Sequence edits in a nanobody designed against a bacterial DUF86 domain-containing protein

Target sequence: MVPLGIDREKIALQLERLEEYLKELEDIKERFKKGEEDKALLPAVERLLQITTEECLNIGSHLIAGLGLKRADTYKEVFVRLKDAGIISGKLGTVMEEFASFRNRLVHLYYEVSRKEIISKLEETGFLREFAQQILAYLEKNQT

Starting nanobody, numbered sequentially along the chain: EVQLVESGGGLVQAGGSLRLSCVASGITDDLYFMAWYRQPPGNERDWVATIWGDDTDYADSVKGRFTVSRDNAKNTLYLQMNSLEPEDTATYYCWDYINQIWGQGTLVTVSS

This is the structural model for those sequences.
């Protein structure tokens, strides 16, 4: 298939936005580790988990379109396409699918998401940083 | 129905060691996100250490001297306290972030 191309300026802005969200998540993780939990922090965590995952989805969708990969019909399929194309590792792809599923539950099935699940997912956000790193590595290797 | 019970406190000389235990009952979260706090006599309750999944963190005043750990087979959280100082004298409490409950506390007295 002939690739459609990647908008370099757009992908750079998306990665910059993702970096901003990752820094906020990492700061909140440190605050939780040091016992700084209150009612205001948990809603902020929920929002950050959602928008950070959405930015990963936006980046993935951009690459799918720009490289002419098979269209993803669900959020989980975005990461399946990236994994199958070798853009991200298989292990990371599986974790990112779990983040997509979690994001869908936050948005559509809010009453099913427990405090324990939110805290557990917050602990796992290092994988979202790994996603950003693997995307950057791919773009550097495949400069156009 | 969920309960945390601390033990292992006592009187110890400065430079000594103690291991505190926090036994959990009725908890189904495998002690995933737990902390130790302490309350010195006549003072506020201070954060000491946290265990969150596989990650640990410590207050600056106890780093290198205290170690938090868990044994899920025994539903027990531990705090190993080495090189104890008189300033470590306090009632020590465990805290479960998930269930938002405190234990009853165990008193540690460090004499000079």

All structures and outcomes here are predictions from computer-built interfaces, not measurements.

Round 1. The nanobody receives serine in place of Tyr97 and leucine in place of Gln100, both in CDR3. Tyr97 hydrogen-bonded to target Gly35 and, through its backbone, to Arg115, against which Gln100 rested. Relative to the starting design, predicted binding is stronger, and this becomes the parent sequence. Both positions still engage Arg115, and binder Asp29 gains a salt bridge to target Lys116, which may offset losing Gly35.

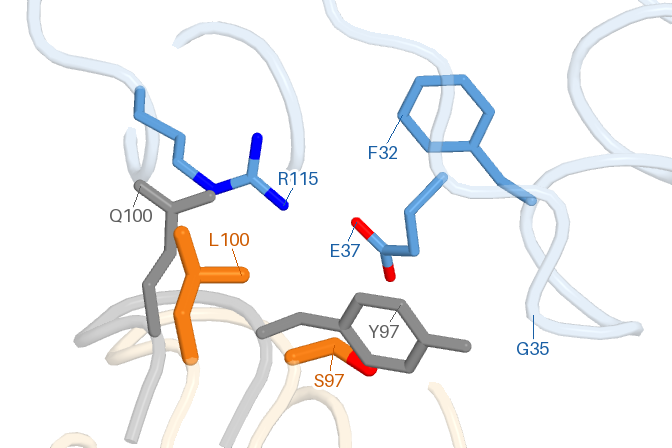
Ser97 and Leu100 near target Gly35 and Arg115, with old side chains gray, new ones orange and target residues blue. Throughout, dashed lines are the polar contacts of just the one model drawn; some don't hold up in repeat predictions, and the text doesn't count them.

Round 2. The edits are tyrosine in place of Asp57, which lay in CDR2 near the like-charged target Glu30, and arginine in place of Asn99, which had no stable contact. The modelled interaction is essentially unaffected, and the parent sequence stands. Tyr57 leans on target Lys33, while Arg99 finds no partner. Relieving the repulsion brings no evident benefit here.

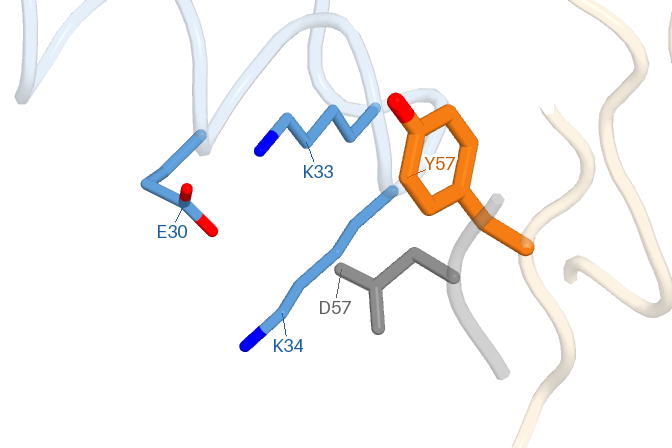
Tyrosine in place of Asp57, beside target Glu30 and Lys33.

Round 3. Serine goes in place of Asp29, the CDR1 partner of target Lys116, and tyrosine in place of Trp52, which spanned target Lys29, Phe32, Lys33, Ile119, Leu122 and Glu123. With these edits, affinity is expected to be far lower, and no reliable pose emerges. A smaller ring probably cannot cover this broad helical patch, though the lost charge may also matter.

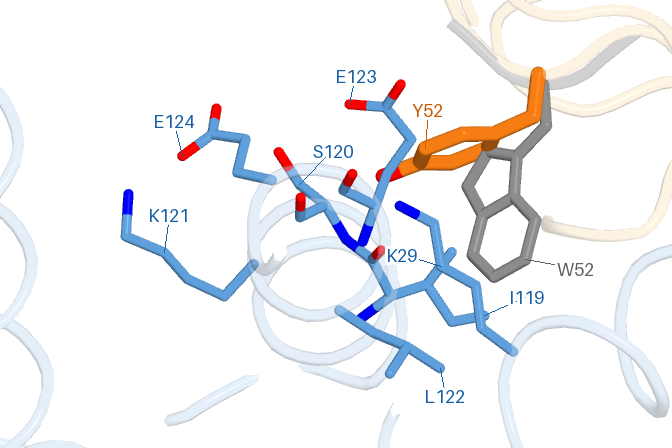
Tyrosine in place of Trp52, overlaid on the parent pose near target Lys29, Ile119, Leu122 and Glu123.

Round 4. CDR2 takes tyrosine in place of Asp54, which grazed target Glu123, and asparagine in place of Asp57, near target Glu30. Predicted affinity turns out much lower, with no dependable placement. The earlier contacts do not explain this, since both edits remove acids from acidic surroundings.

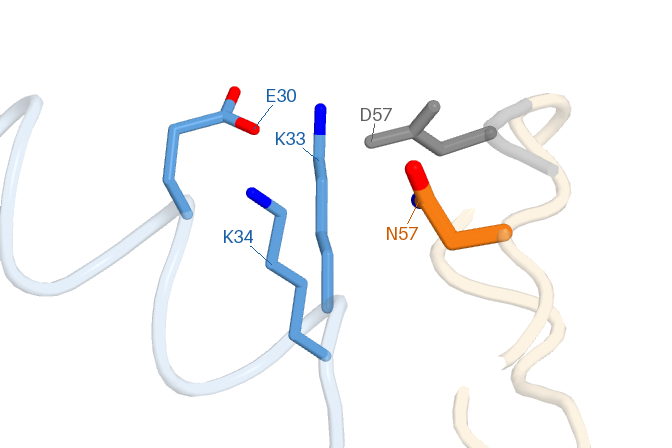
Asparagine in place of Asp57, with target Glu30, Lys33 and Lys34.

Round 5. This round puts asparagine in place of Thr50, which hydrogen-bonded to the backbone of target Lys33, and threonine in place of Ile98, which lay against target Lys116 and Ile119. The pair appears to compromise modelled binding severely, leaving the pose uncertain. Altered hydrogen-bond geometry or reduced hydrophobic cover could be responsible.

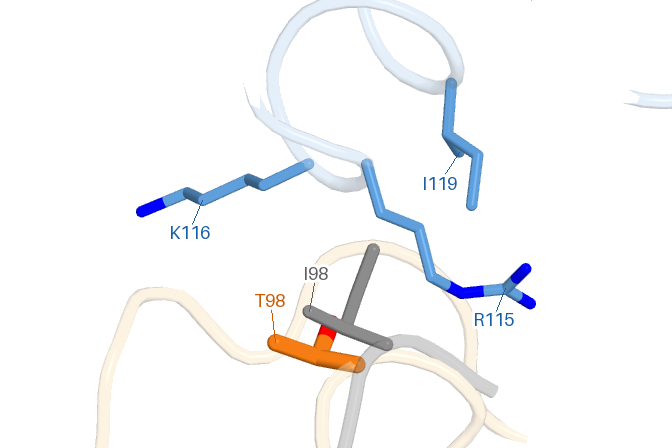
Threonine in place of Ile98, overlaid on the parent pose beside target Arg115, Lys116 and Ile119.

Round 6. Tyrosine in place of Asp57 and arginine in place of Asn99 return, joined by leucine in place of Ser97, whose backbone bonded to target Arg115. The predicted outcome is a large loss of affinity, without a trustworthy pose. Because the first two edits were neutral together, Leu97 seems poorly accommodated in this particular sequence.

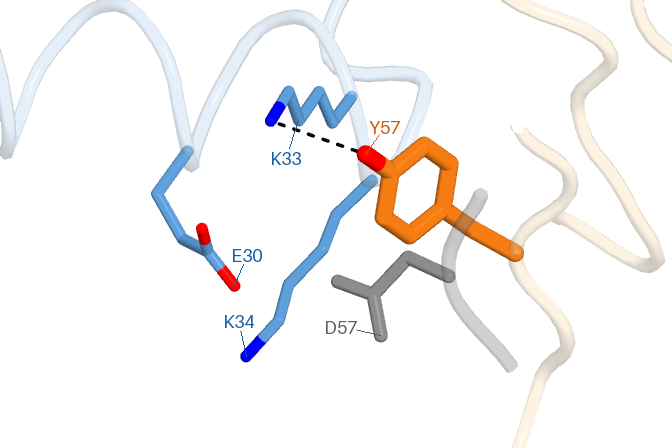
Tyrosine in place of Asp57, shown with target Glu30, Lys33 and Lys34.

Round 7. CDR1 receives tyrosine in place of Asp29, which paired with target Lys116, and glutamine in place of Tyr32, which touched target Ser120 and hydrogen-bonded to Glu123. Against the parent sequence, computed binding is far weaker. No arrangement is convincing, perhaps because a salt bridge and an aromatic contact disappear together.

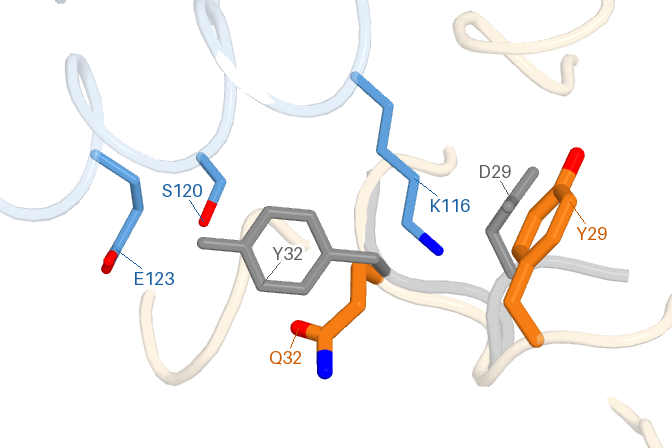
Tyr29 and Gln32 overlaid on the parent pose, near target Lys116, Ser120 and Glu123.

Round 8. The edits are aspartate in place of Tyr32, the partner of target Glu123, and phenylalanine in place of Trp52, which covered the patch around target Phe32 and Ile119. The predicted interaction suffers greatly, and the nanobody has no settled position. Aspartate would plausibly repel Glu123, and phenylalanine offers less surface than tryptophan.

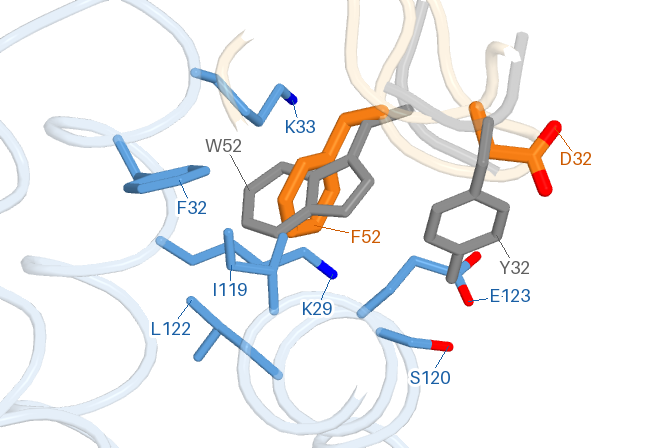
Asp32 and Phe52 with target Phe32, Lys33, Ile119 and Glu123.

Round 9. Glycine goes in place of binder Phe33, which contacted target Phe32 and Ile119, and tyrosine in place of Ser97, backbone-bonded to target Arg115. With both present, expected affinity is much lower and the pose unreliable. The starting design accommodated Tyr97, so suspicion falls on glycine, which leaves a hydrophobic patch uncovered.

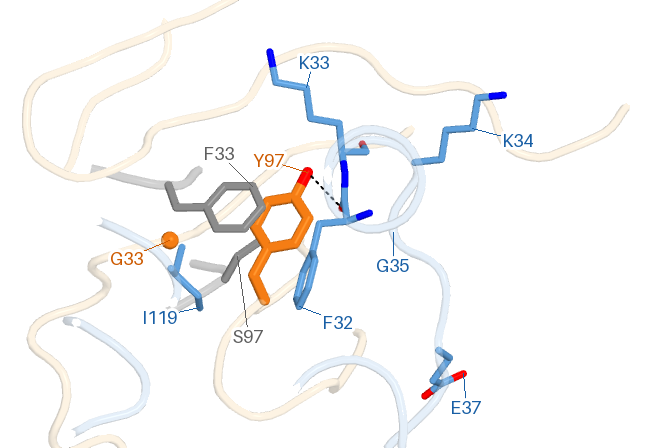
Gly33 and Tyr97 near target Phe32, Gly35 and Ile119.

Round 10. The nanobody takes tryptophan in place of Tyr32, leucine in place of Phe33 and tyrosine in place of Asp57. The old residues lay, respectively, against target Ser120 and Glu123, against Phe32 and Ile119, and near Glu30. Computed affinity turns out higher, and all three edits enter the parent sequence. In a shifted pose, Trp32 reaches target Lys116 while bonding to Glu123, Leu33 keeps the hydrophobic contacts, and Tyr57 meets Lys33. Binder Asp30 takes over the Lys116 salt bridge from Asp29, and Ser97 loses its backbone bond. The larger ring and leaner neighbour may fit better together, but no edit is isolated.

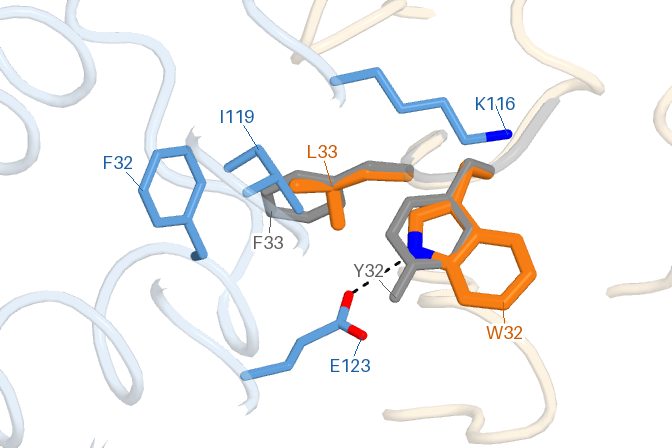
Trp32 and Leu33 near target Phe32, Lys116, Ile119 and Glu123, with the old binder overlaid on the new pose.

Round 11. Lysine goes in place of Asp30, now paired with target Lys116, and valine in place of Ala35, which brushed target Gly35. These edits appear to weaken predicted binding sharply. Lys30 has no steady partner, Val35 adds little, and binder Trp52 loses a hydrogen bond to target Glu123. Charge repulsion from Lys116 or crowding by valine may be at fault.

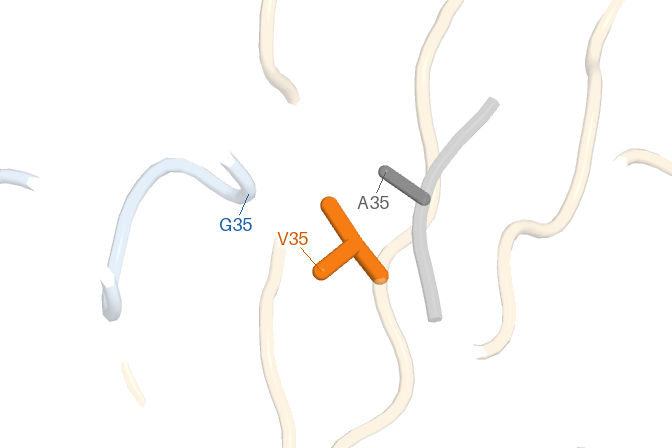
Valine in place of Ala35, opposite target Gly35.

Round 12. CDR3 receives leucine in place of Ser97, now against target Phe32, and glutamate in place of Leu100, now against target Lys39. The prediction is a gain of affinity, and both edits are carried forward. Leu97 covers target Phe32 and Gly35, while Glu100 keeps Lys39 and forms a salt bridge with Arg115. Binder Ile98 gains contacts with Arg115 and Ile119, although the Asp30 salt bridge lapses. An acid suits this basic site, and the contrast with round 6 suggests that Leu97 depends on its neighbours or the shifted pose.

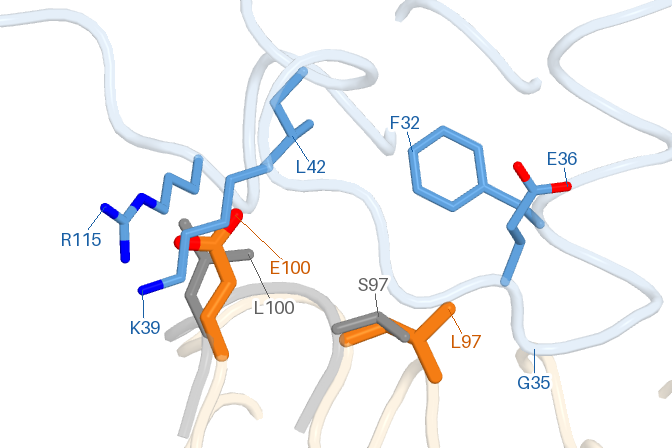
Leu97 and Glu100 with target Phe32, Gly35, Lys39 and Arg115.

Round 13. The edits are tyrosine in place of Trp32, which engaged target Lys116 and Glu123, and arginine in place of Asn99, which skimmed target Arg115. Compared with the parent sequence, modelled binding is weaker. Tyr32 keeps those contacts and adds Ile119, so contacts alone do not explain the decline. The smaller ring may contribute, as may Arg99, which again lacks a partner.

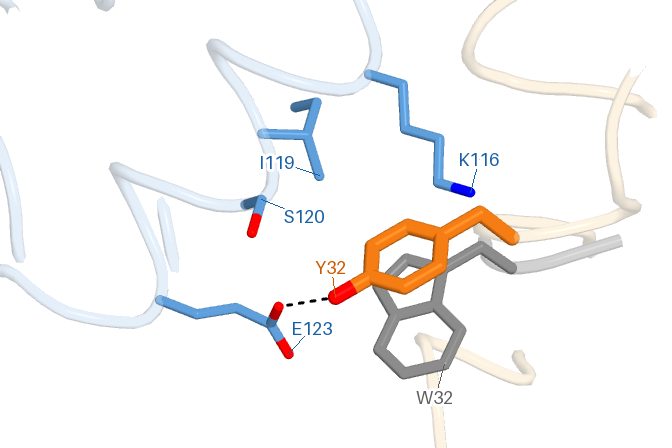
Tyrosine in place of Trp32, near target Lys116, Ile119 and Glu123.

Round 14. Threonine goes in place of Asp29, which rested on target Lys116, and tyrosine in place of Leu97, which covered target Phe32 and Gly35. The computed interaction suffers badly. Thr29 scarcely reaches Lys116. Tyr97 bonds to the backbone of target Gly35 and Glu36, but binder Trp47, Thr50 and Ile98 each lose a hydrogen bond, suggesting that the ring displaces its neighbours.

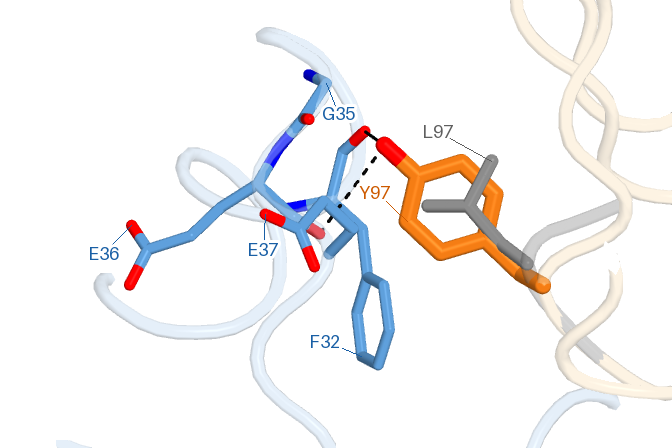
Tyrosine in place of Leu97, against target Phe32, Gly35 and Glu36.

Round 15. This round puts valine in place of Thr50, bonded to the backbone of target Lys33 and Gly35, and lysine in place of Leu97, over target Phe32. Once both are in, predicted affinity is far lower. Valine lacks the hydroxyl for those bonds, and Lys97 bonds to the backbone of target Glu36 instead of covering Phe32. Binder Leu33 also leaves Phe32, so polar and hydrophobic anchoring probably weaken together.

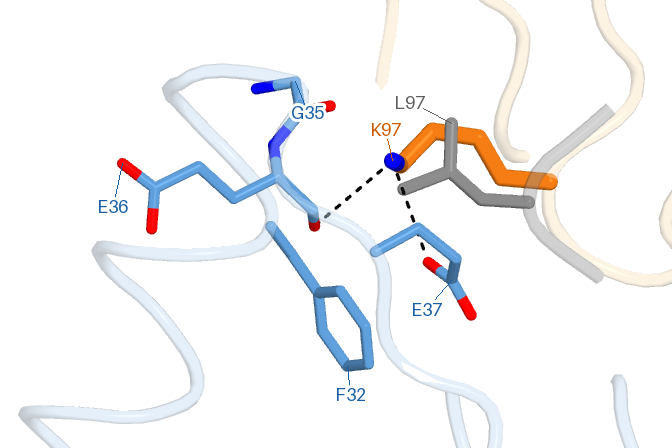
Lysine in place of Leu97, beside target Phe32, Gly35 and Glu36.

Round 16. The edits are glutamine in place of Trp32, against target Lys116 and Glu123, and histidine in place of Glu100, paired with target Arg115. Modelled affinity turns out much lower. Gln32 keeps the Glu123 hydrogen bond without the ring's packing, while His100 loses the salt bridge and only skirts the target loop. Both losses plausibly count.

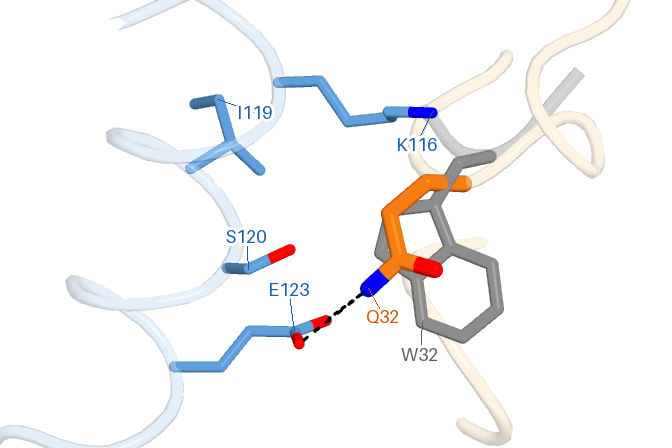
Glutamine in place of Trp32, near target Lys116 and Glu123.

The best design comes from round 12. It carries Trp32, Leu33, Tyr57, Leu97 and Glu100, has a confidently modelled interface, and is predicted to bind far better than the starting nanobody.

Its sequence: EVQLVESGGGLVQAGGSLRLSCVASGITDDLWLMAWYRQPPGNERDWVATIWGDDTYYADSVKGRFTVSRDNAKNTLYLQMNSLEPEDTATYYCWDLINEIWGQGTLVTVSS

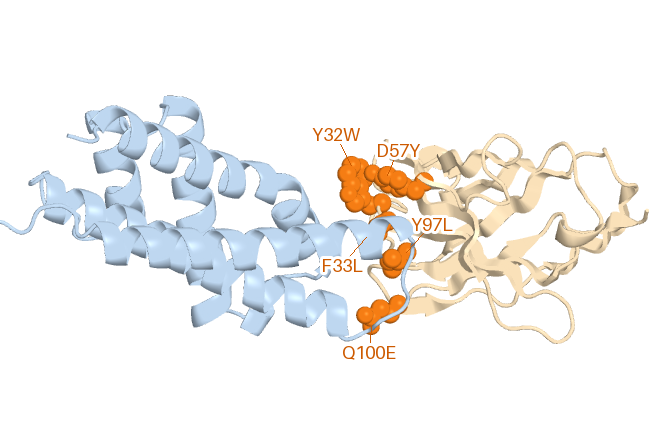
The final complex, with the target pale blue, the binder pale orange and the changed side chains as orange spheres.

The predictions favor a hydrophobic centre over target Phe32 and Ile119, formed by binder Trp52, Leu33, Leu97 and Ile98. Around it, they favor tryptophan at binder position 32, facing target Lys116 and Glu123, and an acid at 100 for target Arg115. The target backbone from Lys33 to Gly35 calls for hydrogen-bond donors, supplied by binder Thr50, Tyr37 and Trp47, while tyrosine at 57 is at least tolerated. Although edits were tested only in combination, the predictions argue against smaller rings at binder position 52, non-aromatic residues at 32, glycine at 33, replacing Thr50 or the aspartates at 29 and 30, and, in the final pose, tyrosine or lysine at 97.